# Shaping a minibinder against a DUF2147 protein

The starting design was an 87-residue minibinder that laid two helices against a DUF2147 domain-containing protein from Candidatus Yanofskybacteria. All structures and binding outcomes described here were computed, not measured.

Target sequence: MKKEYFLKCWVGPGMFPDERSICFKDKDGNDISGFVWAGAVDEENGLVRVDICNETLDVFLVTNGGWELFMSRRVWVPKDAIVIKNKEK

Starting binder: NNLPRSERPKMLRSVVRIWRNGGENGSISREQAVEELLEIIRKYGVTVERLAVDFAVLVKFHPDEPGALSEEEVEEVLREVRRRLQQ

The binder's first and third helices met a target loop running from Gly14 to Asp18. On helix 1, Arg5 and Arg8 formed salt bridges with the target's Asp18 and Glu19, respectively. Helix 3 continued across target strands bearing Trp10 and Phe35.

Each mutant carried one or two binder swaps and was compared with the reference, the best design up to that point.

## Helix 3 and the acidic patch

The first mutant combined p.Val46Leu with p.Val57Glu and was expected to be a weaker binder. The binder's loop residue Val46 had grazed target Met15, while Val57 on helix 3 rested against target Ser21 and Phe35. The mutant could not be placed reliably. Burying a charge beside an aromatic ring may have been costly, though the two effects were not separated.

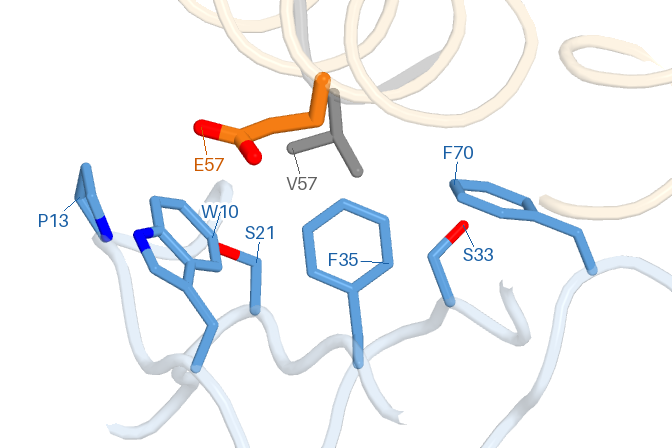
The p.Val57Glu swap, overlaid on the earlier pose, with the old side chain gray, the new one orange and target residues including Ser21 and Phe35 blue. Throughout, dashed lines are the polar contacts of just the one model drawn; some don't hold up in repeat predictions, and the text doesn't count them.

On its own, p.Pro9Ala gave a predicted loss. Pro9, early in helix 1, had leaned on target Glu68, and no dependable arrangement emerged with alanine. The smaller side chain perhaps offered too little surface there.

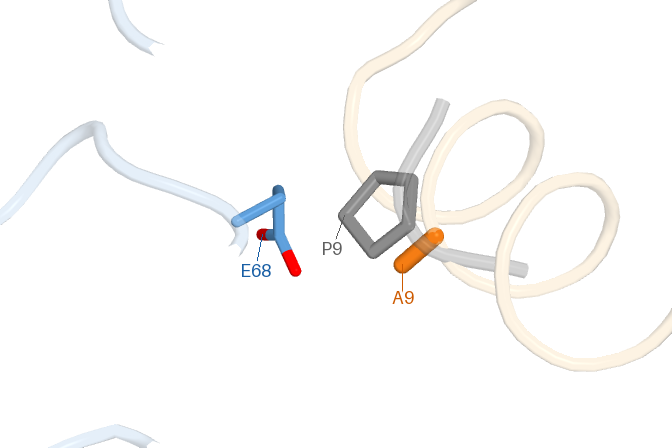
The p.Pro9Ala swap beside target Glu68.

Together, p.Arg8Leu and p.Arg20His were expected to reduce affinity. On helix 1, Arg8 had touched target Met15 and Phe16 while pairing with Glu19, whereas Arg20 only brushed target Phe70 and Met71. The new geometry was uncertain, but leucine cannot form a salt bridge, making position 8 the likelier culprit.

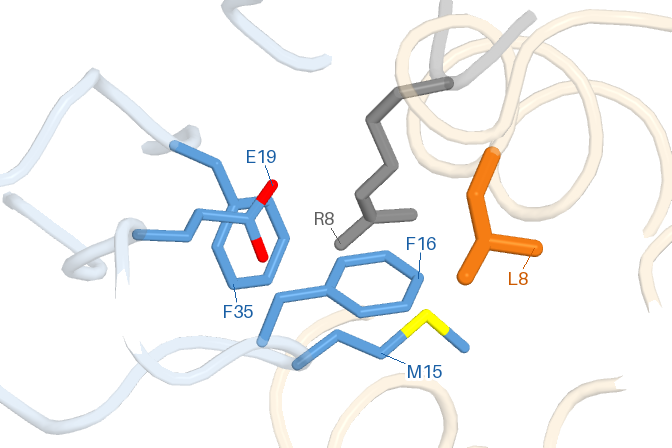
The p.Arg8Leu swap, overlaid on the earlier pose, near target Met15, Phe16 and Glu19.

The loop swap p.Val46Lys was predicted to be harmful. Valine's faint contact with target Met15 does little to explain this, and the lysine mutant had no trustworthy pose to inspect.

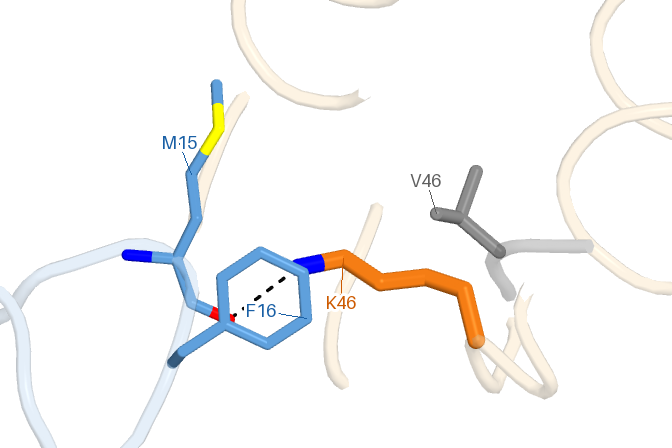
The p.Val46Lys swap beside target Met15 and Phe16.

Pairing p.Arg5Tyr with p.Glu65Asp brought a predicted loss. The binder's Arg5 had bridged to target Asp18 and lain against Trp37, while its loop residue Glu65 had no lasting partner. Although the mutant's placement was unresolved, removing the positive charge at position 5 seems the more plausible cause.

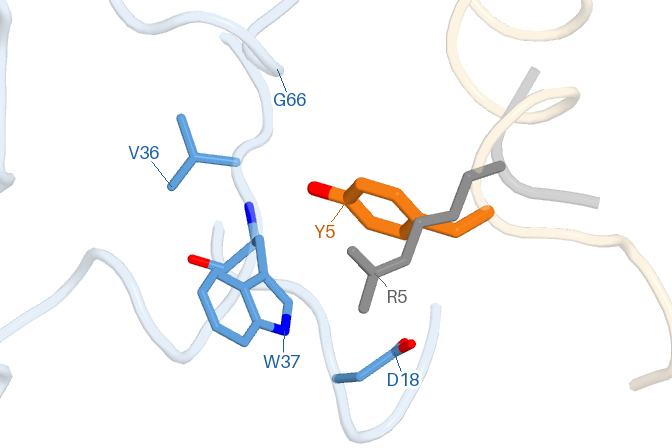
The p.Arg5Tyr swap near target Asp18 and Trp37.

## The strand surface around target Phe35

With p.Val57Tyr, the design was expected to bind more weakly. Compact valine had fitted against target Ser21 and Phe35, and the tyrosine version found no convincing seat. A large ring may not fit between helix 3 and these strands.

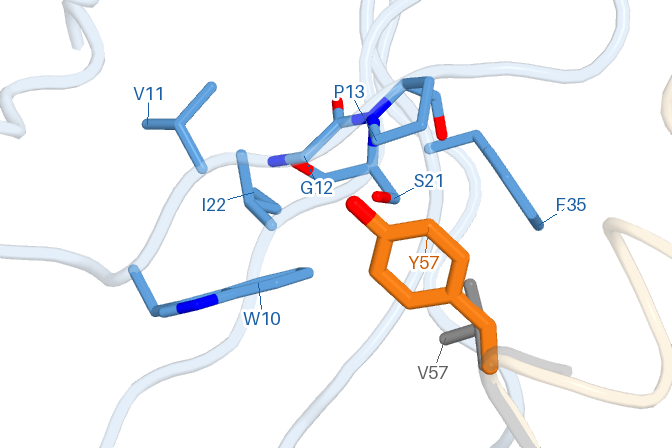
The p.Val57Tyr swap, overlaid on the earlier pose, among target Trp10, Ser21 and Phe35.

The combination of p.Leu12Tyr and p.His62Asn was predicted to be harmful. Leu12 on helix 1 had contacted target Phe35 and Glu68. His62, in a binder loop, had touched target Asp31 and hydrogen-bonded to Ser33. Without a reliable model, either crowding by tyrosine or asparagine's shorter reach could be responsible.

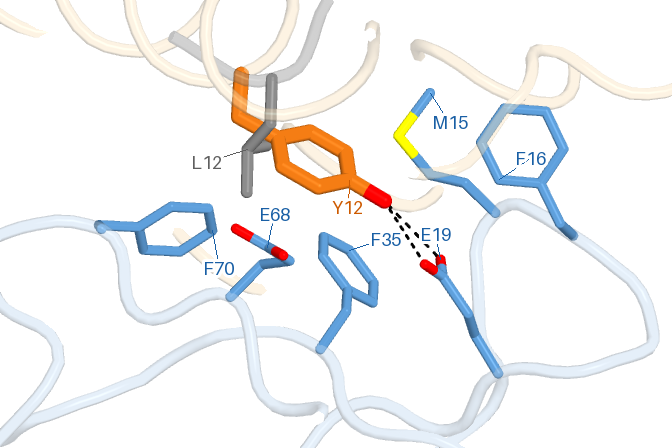
The p.Leu12Tyr swap near target Phe35, Glu68 and Phe70.

Next, p.Val57Phe was expected to reduce affinity. No well-defined arrangement replaced valine's fit against target Ser21 and Phe35. Phenylalanine lacks tyrosine's hydroxyl and glutamate's charge, so size or shape is the simplest explanation covering all three. The starting design remained the reference.

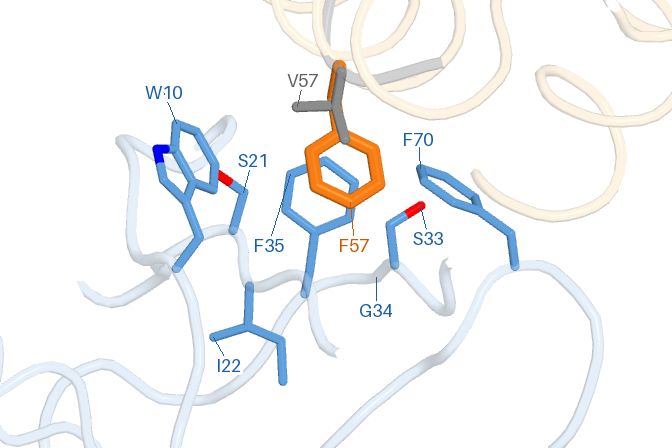
The p.Val57Phe swap, overlaid on the earlier pose, near target Ser21, Ser33 and Phe35.

## The loop carrying target Met15

The swap p.Arg50Gln produced a predicted gain and entered the reference. On helix 3, arginine had hydrogen-bonded to the backbone of target Met15 and pressed against Met15 and Phe16. Glutamine kept only the packing against Met15 in this model, so the contacts do not explain the gain. A smaller, neutral side chain may simply sit more comfortably beside these hydrophobic residues.

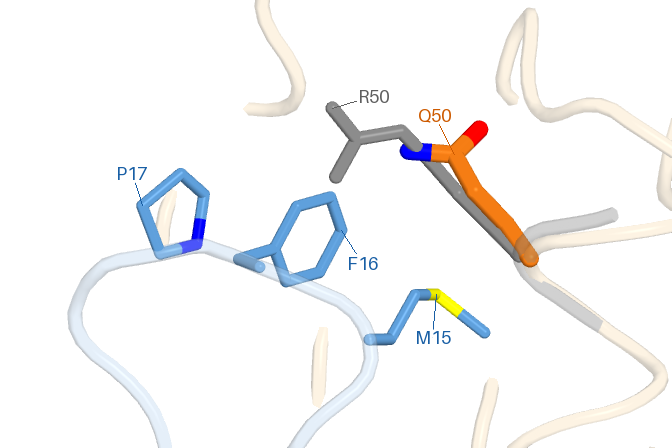
The p.Arg50Gln swap beside target Met15, Phe16 and Pro17.

On that background, p.Met11Tyr caused a large predicted loss. The binder's Met11, on helix 1, had nestled against target Met15, but with tyrosine the complex could not be modelled confidently. Flexible methionine can probably mould itself to this loop in a way that a rigid ring cannot.

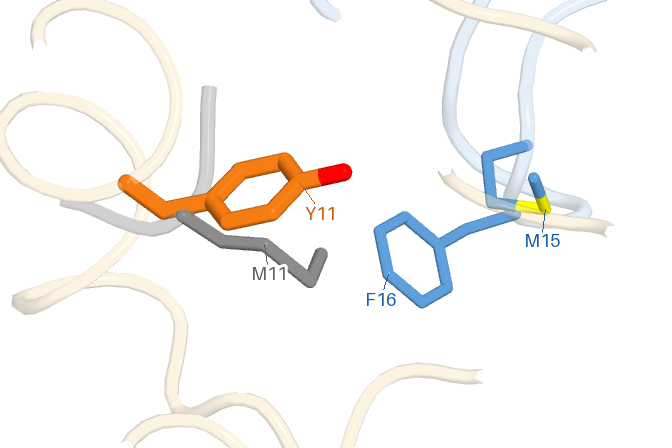
The p.Met11Tyr swap facing target Met15 and Phe16.

The p.Gln50Trp mutant was expected to be a much weaker binder. Glutamine had rested on target Met15, whereas tryptophan left the binder's position uncertain. That both arginine and tryptophan fared worse than glutamine suggests limited room here, even for a hydrophobic group.

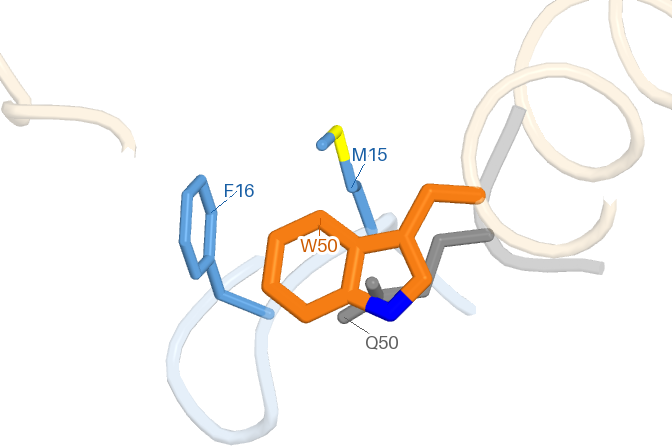
The p.Gln50Trp swap next to target Met15 and Phe16.

## Between target Phe70 and Glu19

The swap p.Trp19Tyr was predicted to be harmless but no real improvement, and was not kept. On helix 1, tryptophan had reached target Phe70, while tyrosine made no persistent contact. Elsewhere, binder Arg8 picked up target Phe35, and binder Asp54 no longer sat close to the like-charged target Glu19. These shifts may have offset the lost contact.

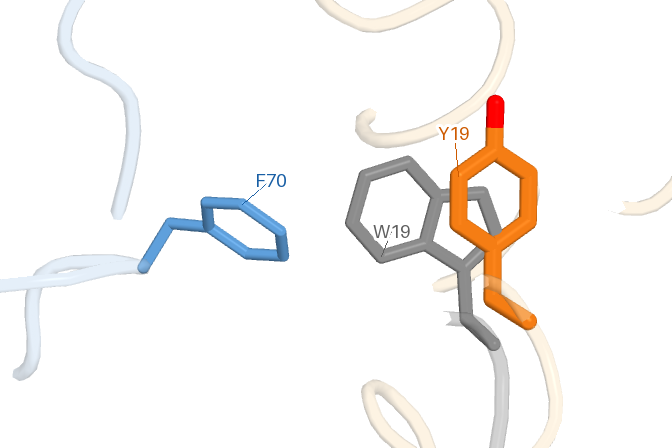
The p.Trp19Tyr swap near target Phe70.

Introduced together, p.Asn2Gln and p.Asp54His were expected to enhance affinity, and both were carried forward. Neither residue at loop position 2 held a steady target contact. On helix 3, Asp54 had touched target Phe35 with its negative charge near Glu19, whereas histidine packed against target Met15, Phe35 and Phe70. Less repulsion and broader packing could explain the gain, although neither swap was tested alone.

Other contacts shifted too. Binder Arg8 gave up target Met15 and added a salt bridge to Asp18, while binder Leu12 and Val46 gained contacts with target Met15 and Phe16, respectively.

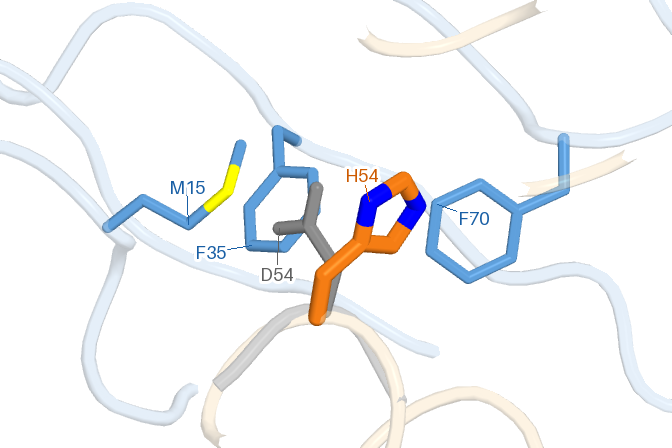
The p.Asp54His swap among target Met15, Phe35 and Phe70.

## Helix 1 and its neighbours

A mutant carrying p.Pro9His and p.Leu12Met left predicted affinity about the same, so the reference stood. His9 retained proline's contact with target Glu68 and added a hydrogen bond to it. Met12, like leucine, touched target Met15, Phe35 and Glu68. Preserved packing fits the neutral result, and the extra bond brought no evident net benefit.

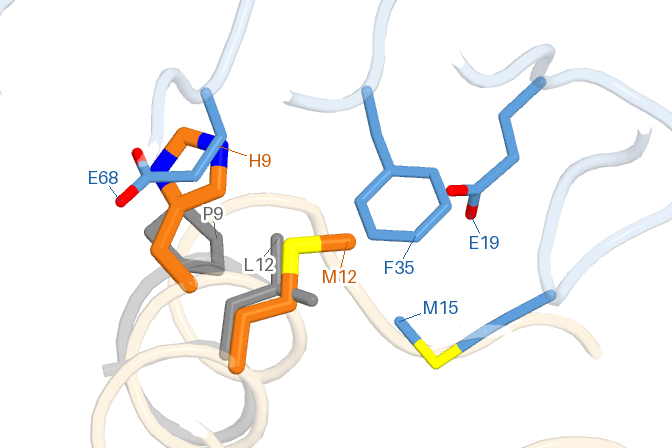
The p.Pro9His and p.Leu12Met swaps with target Met15, Glu19, Phe35 and Glu68.

Combining p.Arg5His with p.Val53Ala was predicted to be very harmful. Arg5's salt bridge to target Asp18 dwindled to a glancing contact with histidine. On helix 3, alanine scarcely reached target Gly14 and Met15, where valine had sat snugly. Binder Leu12 also lost hold of target Met15. Either shortened side chain, or both, could have loosened the grip on this loop.

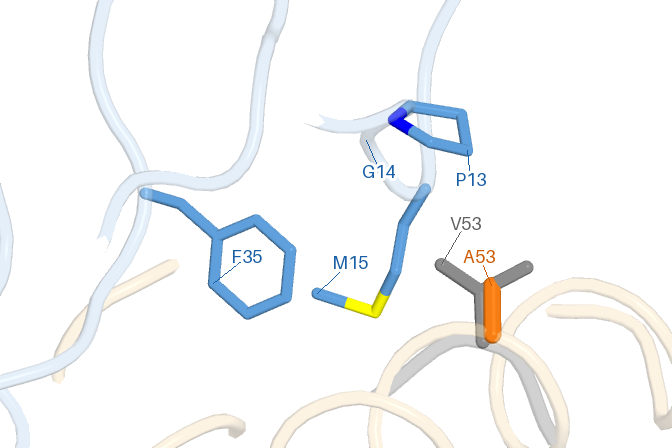
The p.Val53Ala swap beside target Pro13, Gly14 and Met15.

The single swap p.Leu12Arg was predicted to be helpful and was kept. Leucine had lain against target Met15, Phe35 and Glu68. Arginine preserved the first two contacts and formed salt bridges with target Glu19 and Glu68. It probably suited this mixed site because its hydrocarbon stem could cover the nonpolar surface while its charged tip reached the acids.

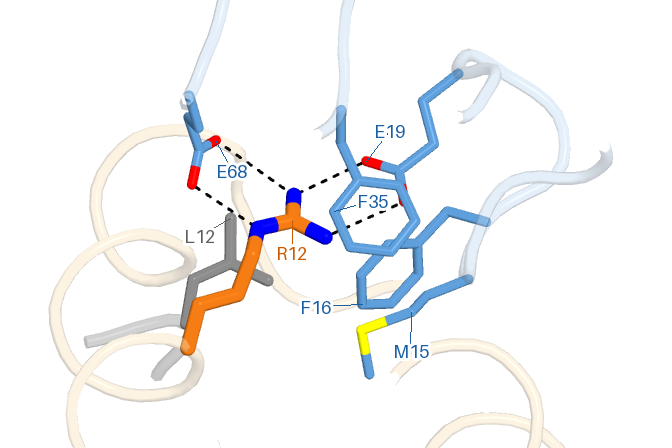
The p.Leu12Arg swap among target Met15, Glu19, Phe35 and Glu68.

## The whole interface

The best design carried p.Asn2Gln, p.Leu12Arg, p.Arg50Gln and p.Asp54His. It was expected to be a far stronger binder than the starting design, and its interface was modelled with confidence. In this model, binder Gln2 touched target Phe16 and Pro17. Binder Gln50 also showed the backbone hydrogen bond to target Met15 and the Phe16 contact originally made by arginine.

Final binder: NQLPRSERPKMRRSVVRIWRNGGENGSISREQAVEELLEIIRKYGVTVEQLAVHFAVLVKFHPDEPGALSEEEVEEVLREVRRRLQQ

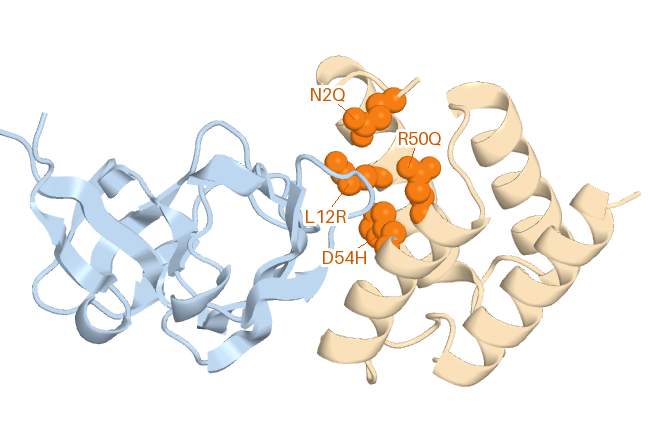
The final complex, with the target pale blue, the binder pale orange and side chains that differ from the start as orange spheres.

The predictions favor a binder that surrounds the target's Met15 and Phe16 with closely fitting side chains and meets the nearby Asp18, Glu19 and Glu68 with positive charge. On the binder, that means arginines at positions 5, 8 and 12, flexible methionine at 11, modest neutral glutamine at 50 and valines at 46 and 53. Histidine appears preferable to an acid at 54. The evidence for positions 5, 8, 53 and 54 comes only from paired swaps.

Over the target's strands, the predictions favor compact valine at binder position 57, with binder Phe61 and His62 keeping their contacts around target Trp10 and Ser33. They argue against aromatic rings at binder positions 11, 50 and 57, alanine at 9 and lysine at 46. Even on this aromatic-rich target, matching shape and charge appears to matter more than adding hydrophobic bulk.